# Designing a Minibinder for Chloroplast Acyl Carrier Protein I

The target was chloroplast acyl carrier protein I from Pentapetalae.

Target sequence: AKKETIDKVSDIVKEKLALGADVVVTADSEFSKLGADSLDTVEIVMNLEEEFGINVDEDKAQDISTIQQAADVIEGLLEKKA

Starting binder sequence: NNLNAASAGERARRVRRLMRRIAIVIRKKRAAGDYEAQSPEFMRKAIALLKKYAPHMSDEELYDRLMELVNQ

Modelled complex:
């Protein structure tokens, strides 16, 4: 995924989970290891849909557990939307 | 004007999608034997999340609609 997409996803995740500025989030970071429970993850995906103007299928939403995975799903949906 | 009506429809679709995803979480936890997804604490968190996106709906309406999806 593009760095821009990864950075936007990372910012949203940091904000939702209230992570400090000193917490390092990378493309490989898992939401659960950052402290997200299942409801947090659902809300993160919802926030991402709003940010990018996309709709993530329920099946694909279950496949999202890292920053990279979220960014890849988002970019795939943006291509279909265009 | 028509833009306000479209915005209301978009918010309603977002809430329904959110409900479906929460219902999937609950159903998966039930299938795994995890009763925490039936706890009052979990349900309060789920309703609070839904309320963020549908502040005009009562807790009872949100609960009833969510449980319809869970129990279908």
């Amino acid at each position: 995924a593009k760095k821009e997409t990864i950075d936007k996803v990372s910012d949203i995740v940091k904000e939702k989970l209230a992570l400090g500025a000193d917490v390092v989030v990378t493309a490989d970071s898992e939401f659960s290891k950052l402290g997200a429970d299942s409801l947090d993850t659902v809300e993160i995906v919802m926030n991402l849909e709003e940010e990018f103007g996309i709709n993530v299928d329920e099946d694909k939403a279950q496949d999202i557990s890292t920053i990279q995975q979220a960014a890849d799903v988002i970019e795939g949906l943006l291509e279909k939307k265009a | 004007n028509n833009l306000n009506a479209a915005s209301a429809g978009e918010r309603a679709r977002r809430v329904r999608r959110l409900m479906r995803r929460i219902a999937i979480v609950i159903r998966k936890k039930r299938a795994a034997g995890d009763y925490e997804a039936q706890s009052p604490e979990f349900m309060r968190k789920a309703i609070a999340l839904l309320k963020k996106y549908a502040p005009h709906m009562s807790d009872e309406e949100l609960y009833d609609r969510l449980m319809e999806l869970v129990n279908q």

Binding was never measured, and every structure and effect described here came from computational prediction.

## The polar contacts of helix 1

The first design made the substitution I24S in binder helix 1, where the isoleucine lay against target E58 and Q62. Predicted affinity hardly moved, and the starting sequence remained the working design. The serine formed hydrogen bonds to the same target residues, while the salt bridge from binder R20 to target E58 and the hydrogen bond from binder Y53 to target E43 disappeared. Gains and losses may have cancelled.

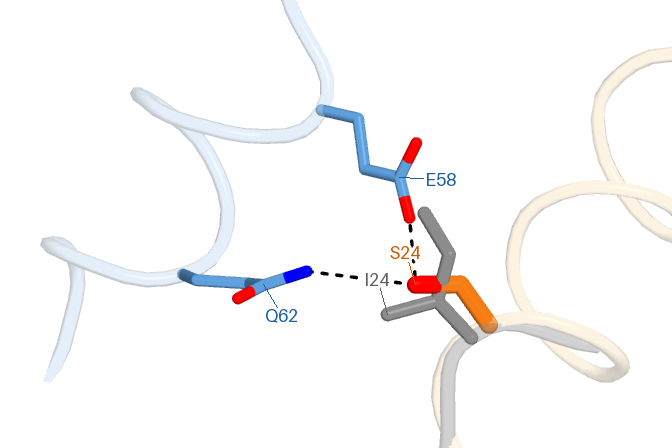
I24S beside target E58 and Q62, with the old side chain in gray, the new one in orange and target residues in blue. Only one of the repeated predictions is pictured each time, with dashes for its possible hydrogen bonds; the text follows the consensus of the predictions, so the two can differ.

R14V/R20E replaced two binder arginines: R14 touched target M46 and paired with E50, and R20 paired with target E58. The design came out level in the prediction and was not kept. V14 still touched M46, E20 made no lasting contact, and binder R17 gained a hydrogen bond to target N55. Neither of the lost salt bridges appeared essential.

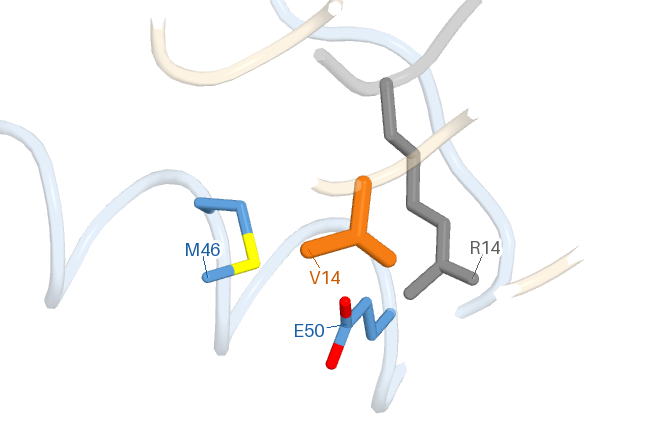
R14V with target M46 and E50.

R14Q/R17V/R21Y/K45F changed binder R14 again, along with R17 and R21, both salt-bridged to target E49. R21 also touched target V42 and hydrogen-bonded to the V56 backbone, while binder K45 only grazed target D37 and L39. The combination was predicted to weaken binding and was dropped.

Q14 touched target M46 and hydrogen-bonded to E50, V17 met M46, and F45 brushed L39. Y21 lay against target V42, V45 and E58, with hydrogen bonds to E49 and the V56 backbone. Removing so much positive charge opposite an acidic surface may have outweighed these contacts, though no single substitution could be blamed.

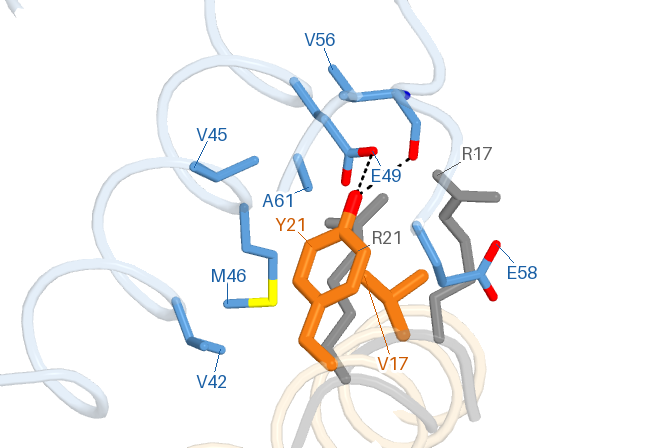
R21Y and R17V among target V42, V45, M46, E49, V56, E58 and A61.

R17M altered only the arginine whose contact was a salt bridge to target E49. It was expected neither to help nor to hurt, so the working design stood. The methionine rested on target M46 and E49, suggesting that a long, flexible, nonpolar side chain could make up for the lost ion pair.

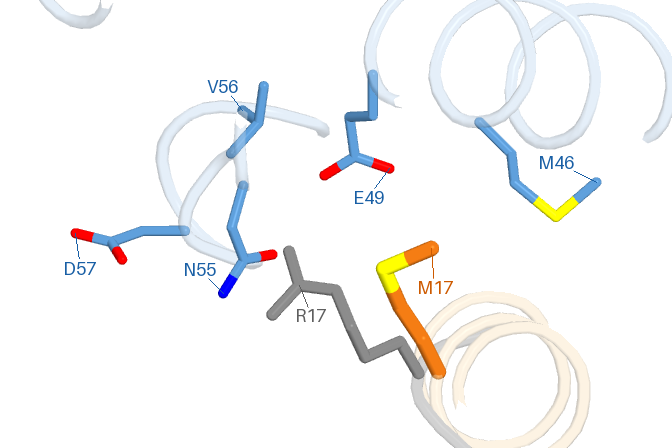
R17M near target M46, E49, N55, V56 and D57.

## Across the two binding helices

R21T/L49D changed the binder arginine that reached target V42, E49 and V56, together with a helix 2 leucine lying against target E43. Predicted affinity fell, and both substitutions were discarded. T21 kept only the V42 contact, and D49 placed a negative charge beside E43, which lost its salt bridge to binder K52 and its hydrogen bond to binder Y53. Helix 1 gained contacts with target E58 and D59. Repulsion at E43 was a plausible cause of the decline, although L49D was not tested alone.

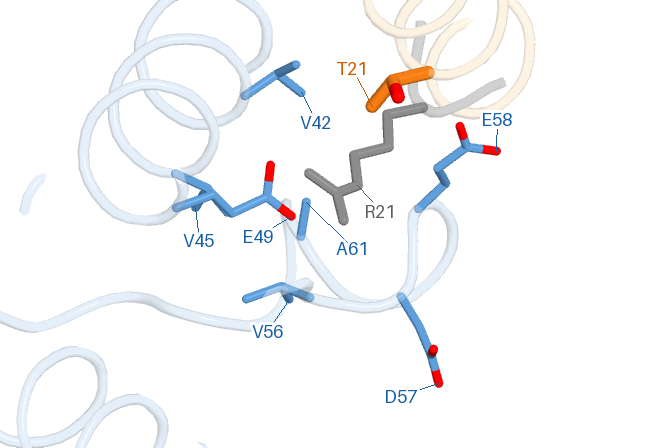
R21T with nearby target residues, including V42, E49 and V56.

R30M/Y35F involved a helix 1 residue and a loop residue of the binder, neither in regular contact with the target. Predicted binding was essentially unchanged, and the pair was not adopted. The new side chains also stayed off the target. Elsewhere, binder K45 gained packing against target L39 and a salt bridge to D40, with no evident net benefit.

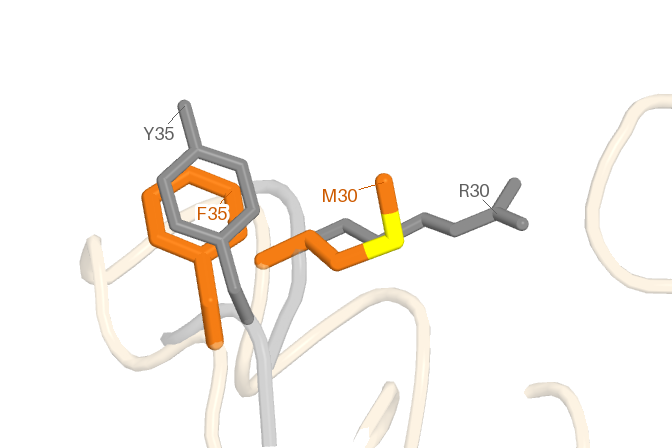
R30M and Y35F, with no target residue near enough to draw.

K52R exchanged a helix 2 lysine that paired with target E43 but also sat near the positive charge of target K16. The design finished about even in the prediction, and lysine was retained. Arginine preserved the salt bridge without the close approach to K16, so either basic residue seemed adequate here.

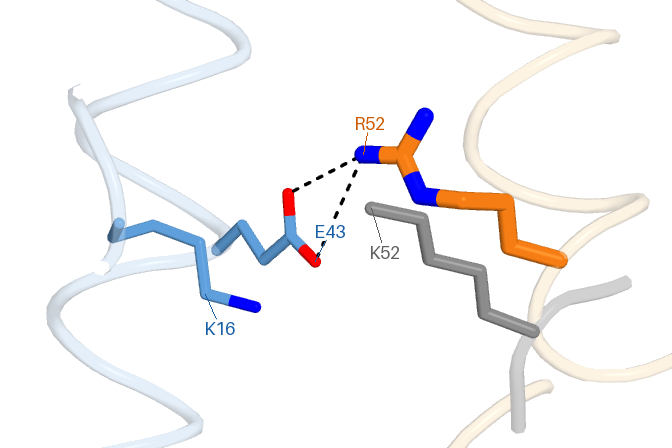
K52R with target K16 and E43.

In K28G/L49F, the binder gave up a lysine that touched and hydrogen-bonded to target Q62, and the leucine beside target E43. This was a far poorer predicted binder and was set aside. It could not be placed reliably on the target, leaving no new contacts to interpret. Glycine may have destabilized helix 1, or the rigid phenylalanine ring may have crowded the interface.

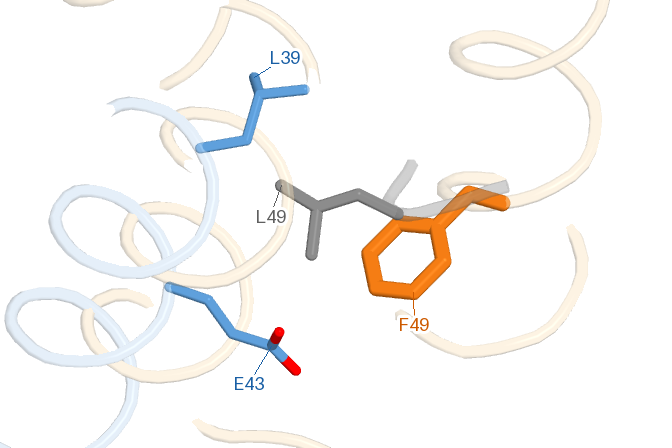
L49F near target L39 and E43, with the variant superimposed on the working design's pose.

R21N changed, on its own, the binder arginine that engaged target V42, E49 and the V56 backbone. Predicted affinity held roughly steady, and the working design kept its arginine. The asparagine retained only the V42 contact. The polar contacts of R21 therefore looked dispensable, and their loss alone was unlikely to explain the earlier result for R21T/L49D.

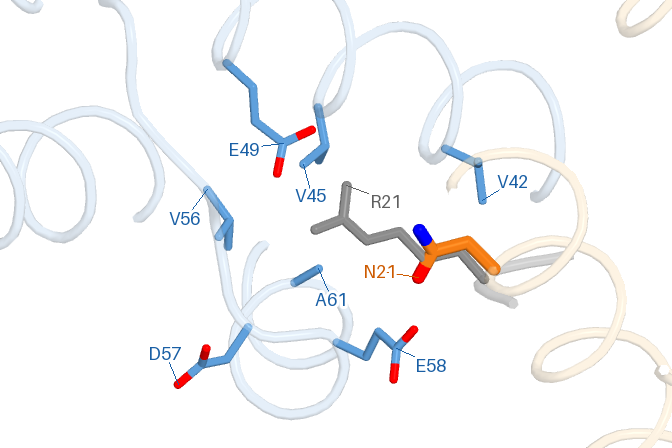
R21N among target residues including V42, V45, E49 and V56.

R17F/I24V/V25A/Y53M spanned both helices. Binder R17 had paired with target E49, I24 had touched target E58 and Q62, and V25 had touched target S38. Binder Y53 had lain against target E43 and M46, hydrogen-bonding to the former. The design came out far behind in the prediction and was abandoned. No dependable binding arrangement emerged. Shorter side chains at positions 24 and 25 may have loosened the packing just as polar contacts were removed, but the effects could not be separated.

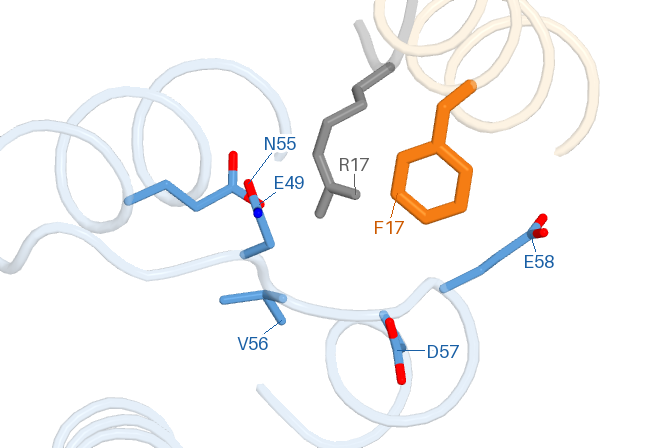
R17F with target E49, N55, V56, D57 and E58.

R14E/R21K/I22A/A46T altered the binder arginines paired with target E50 and E49, along with binder I22 and A46, which both contacted target L39. Predicted affinity fell sharply, and none of the substitutions was kept. The binder's position was too uncertain to assign contacts. A glutamate facing E50 could have been repelled, and shrinking one neighbor of L39 while enlarging another could have spoiled the fit around that leucine.

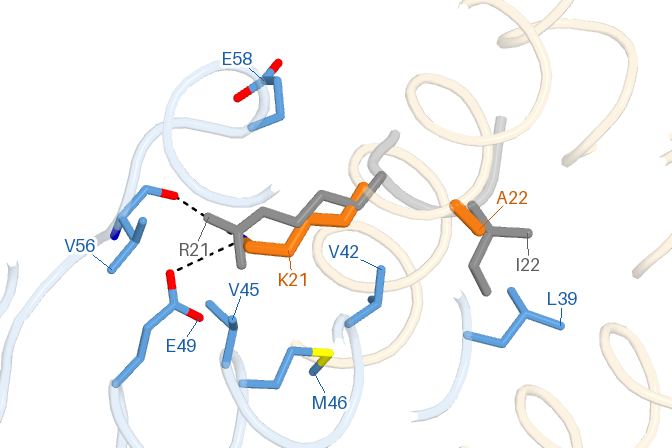
R21K and I22A with target residues including L39, V42, M46 and E49.

## Around target M46 and L39

Y53H replaced the binder tyrosine that hydrogen-bonded to target E43 and rested on E43 and M46. The result was a comparable predicted binder, and the tyrosine stayed. Histidine made no persistent contact with the target, which suggested that the tyrosine's contacts were not essential in this setting.

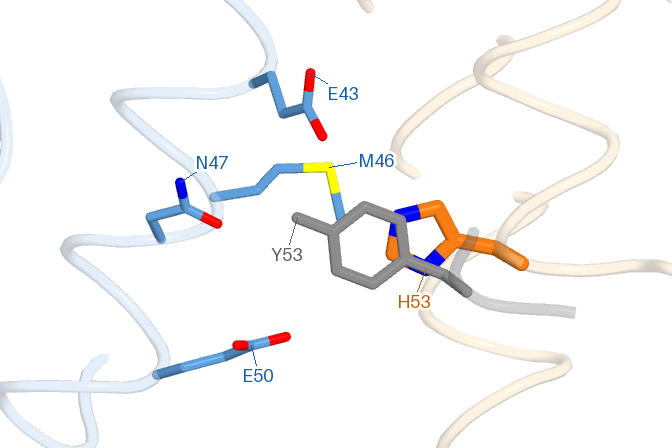
Y53H near target E43, M46, N47 and E50.

L18A shortened a helix 1 side chain that pressed against target M46. The substitution was predicted to strengthen binding, and this sequence became the working design. Alanine still touched M46. Binder K45 gained contact with target L39 and a salt bridge to D40, while binder Y53 lost its hydrogen bond to target E43.

A small, helix-favoring residue may have let the binder settle more comfortably around the methionine. The K45 contacts were probably not the whole explanation, since they had also appeared with R30M/Y35F without a predicted gain.

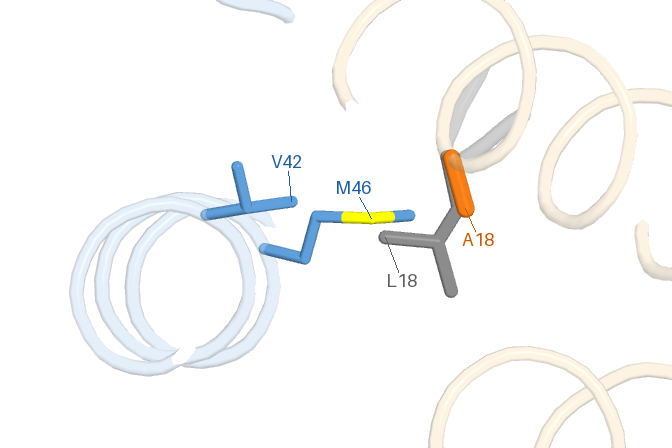
L18A beside target V42 and M46.

L3A/R14Q was built on the sequence containing A18. There, binder L3 lay in a loop without a regular target partner, and R14 rested against target E50. The pair made little difference to predicted binding and was not retained. A3 stayed free of the target, while Q14 touched target M46 and hydrogen-bonded to E50. As with valine earlier, position 14 seemed able to do without a positive charge.

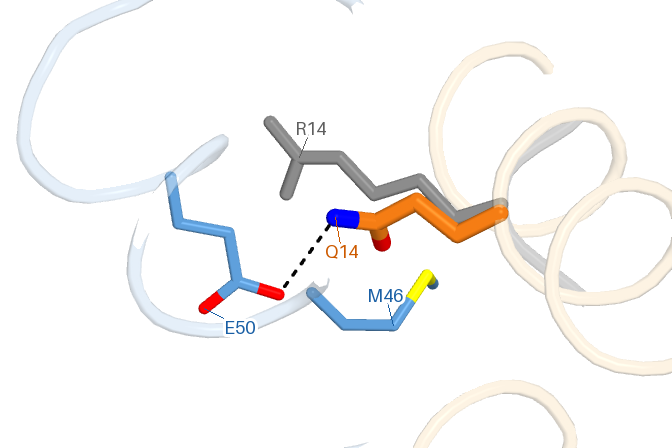
R14Q with target M46 and E50.

L3F/F42Y changed the same loop residue and added a hydroxyl to binder F42, which lay against target L39. The prediction showed no clear change, so the working design stayed as it was. F3 reached target E50, and Y42 kept the L39 contact while hydrogen-bonding to target S38. Binder R20 and I24 gained packing against target E58 and Q62, respectively, and binder K52 no longer sat close to target K16. These favorable-looking changes did not account for the flat result.

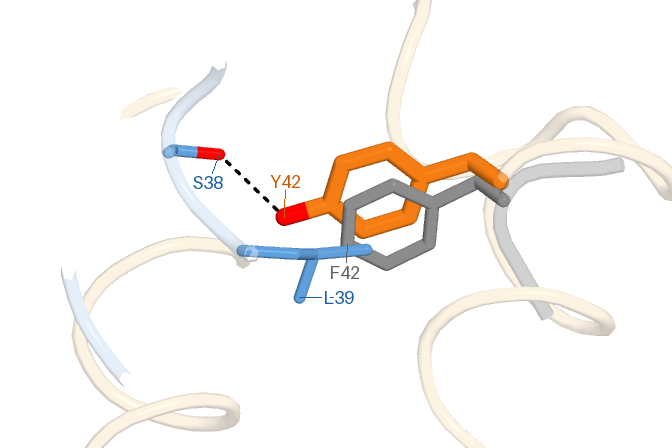
F42Y beside target S38 and L39.

## The periphery and the edge near target E50

A48S/H56Q/D64R/L69E altered binder helix 2, the following loop and helix 3, at positions with no sustained target contact. The design came out ahead in the prediction, and all four substitutions joined L18A in the working design. The new residues made no sustained contact either, so the interface offered no direct explanation. An effect on the binder's fold or surface charge distribution was possible, but could not be assigned to any one substitution.

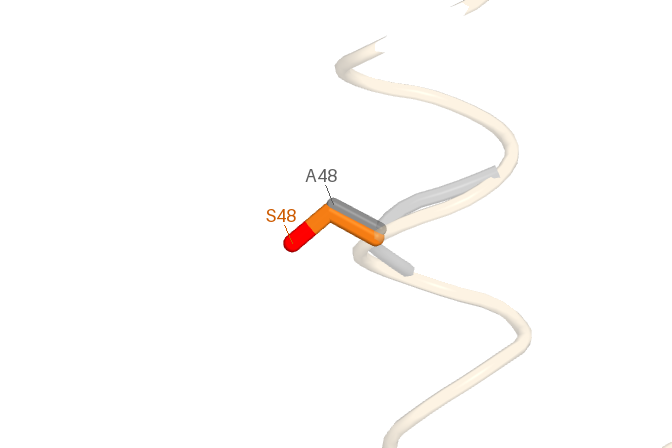
A48S, with no target residue close enough to be shown.

N2R/Y53N combined a change at a noncontacting binder loop position with replacement of Y53, which by then touched target M46 and hydrogen-bonded to E50. It was expected to hurt binding severely and was rejected. The prediction gave no trustworthy placement of the binder. Because histidine had been tolerated at position 53 without lasting contacts, lost contacts alone were an unlikely cause. An aromatic ring there may have supported the local structure, or R2 may have contributed to the decline.

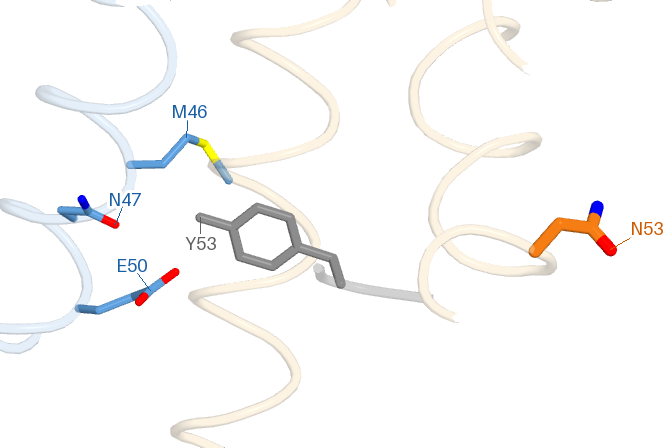
Y53N near target M46, N47 and E50, with the variant overlaid on the working design's pose.

A6M/R17Q replaced a binder loop alanine that had no stable target contact, and the arginine that then paired with target E49 and hydrogen-bonded to N55. Predicted affinity rose, and both substitutions were carried forward. M6 lay against target E50, while Q17 kept the N55 hydrogen bond without the salt bridge. Binder R14 gained packing against target M46 and E49 and a hydrogen bond to the M46 backbone. The methionine may have extended the interface while the glutamine left room for R14 near E49, but neither substitution was tested separately.

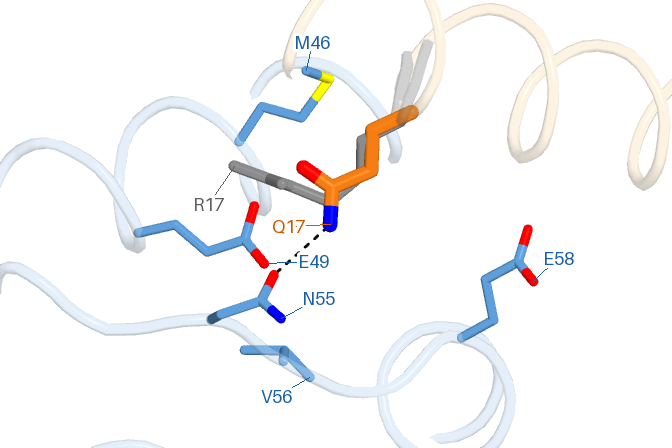
R17Q with target M46, E49, N55, V56 and E58.

## The interface as a whole

The best design overall was A6M/R17Q/L18A/A48S/H56Q/D64R/L69E. It was a far better predicted binder than the starting sequence, and its interface was modelled with confidence.

Final binder sequence: NNLNAMSAGERARRVRQAMRRIAIVIRKKRAAGDYEAQSPEFMRKAISLLKKYAPQMSDEELYRRLMEEVNQ

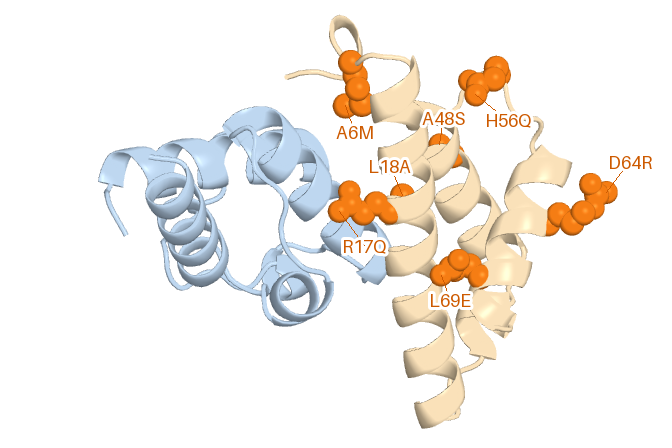
The final complex, with the target in pale blue, the binder in pale orange and side chains that differ from the start as orange spheres.

The predictions favored a binder that fitted nonpolar surface around target L39, V42 and M46. Binder I22, F42 and A46 surrounded L39, with V25 against neighboring target S38, and binder R21 and L49 covered V42. Opposite M46, alanine was preferred to leucine at binder position 18, the only gain traced to a single substitution. Position 42 accepted phenylalanine or tyrosine, and position 53 tyrosine or histidine.

Around this patch, the predictions favored basic or neutral side chains facing the target's acidic residues. Binder K45 paired with target D37 and D40, K52 with target E43, R14 with target E49 and E50, R21 with target E49, and R20 with target E58. Individual salt bridges were often replaceable, and the best design combined a neutral hydrogen-bonding glutamine at position 17 with a methionine at position 6.

The changes to avoid were less certain, because every predicted loss involved several substitutions. Those designs stripped several positive charges at once, put an acid opposite target E43 or E50, or disturbed the packing around target S38 and L39. Others paired glycine at binder position 28 with a bulky ring at 49, or removed the aromatic ring at 53. Overall, the predictions favored an uncrowded nonpolar center with a largely positive rim.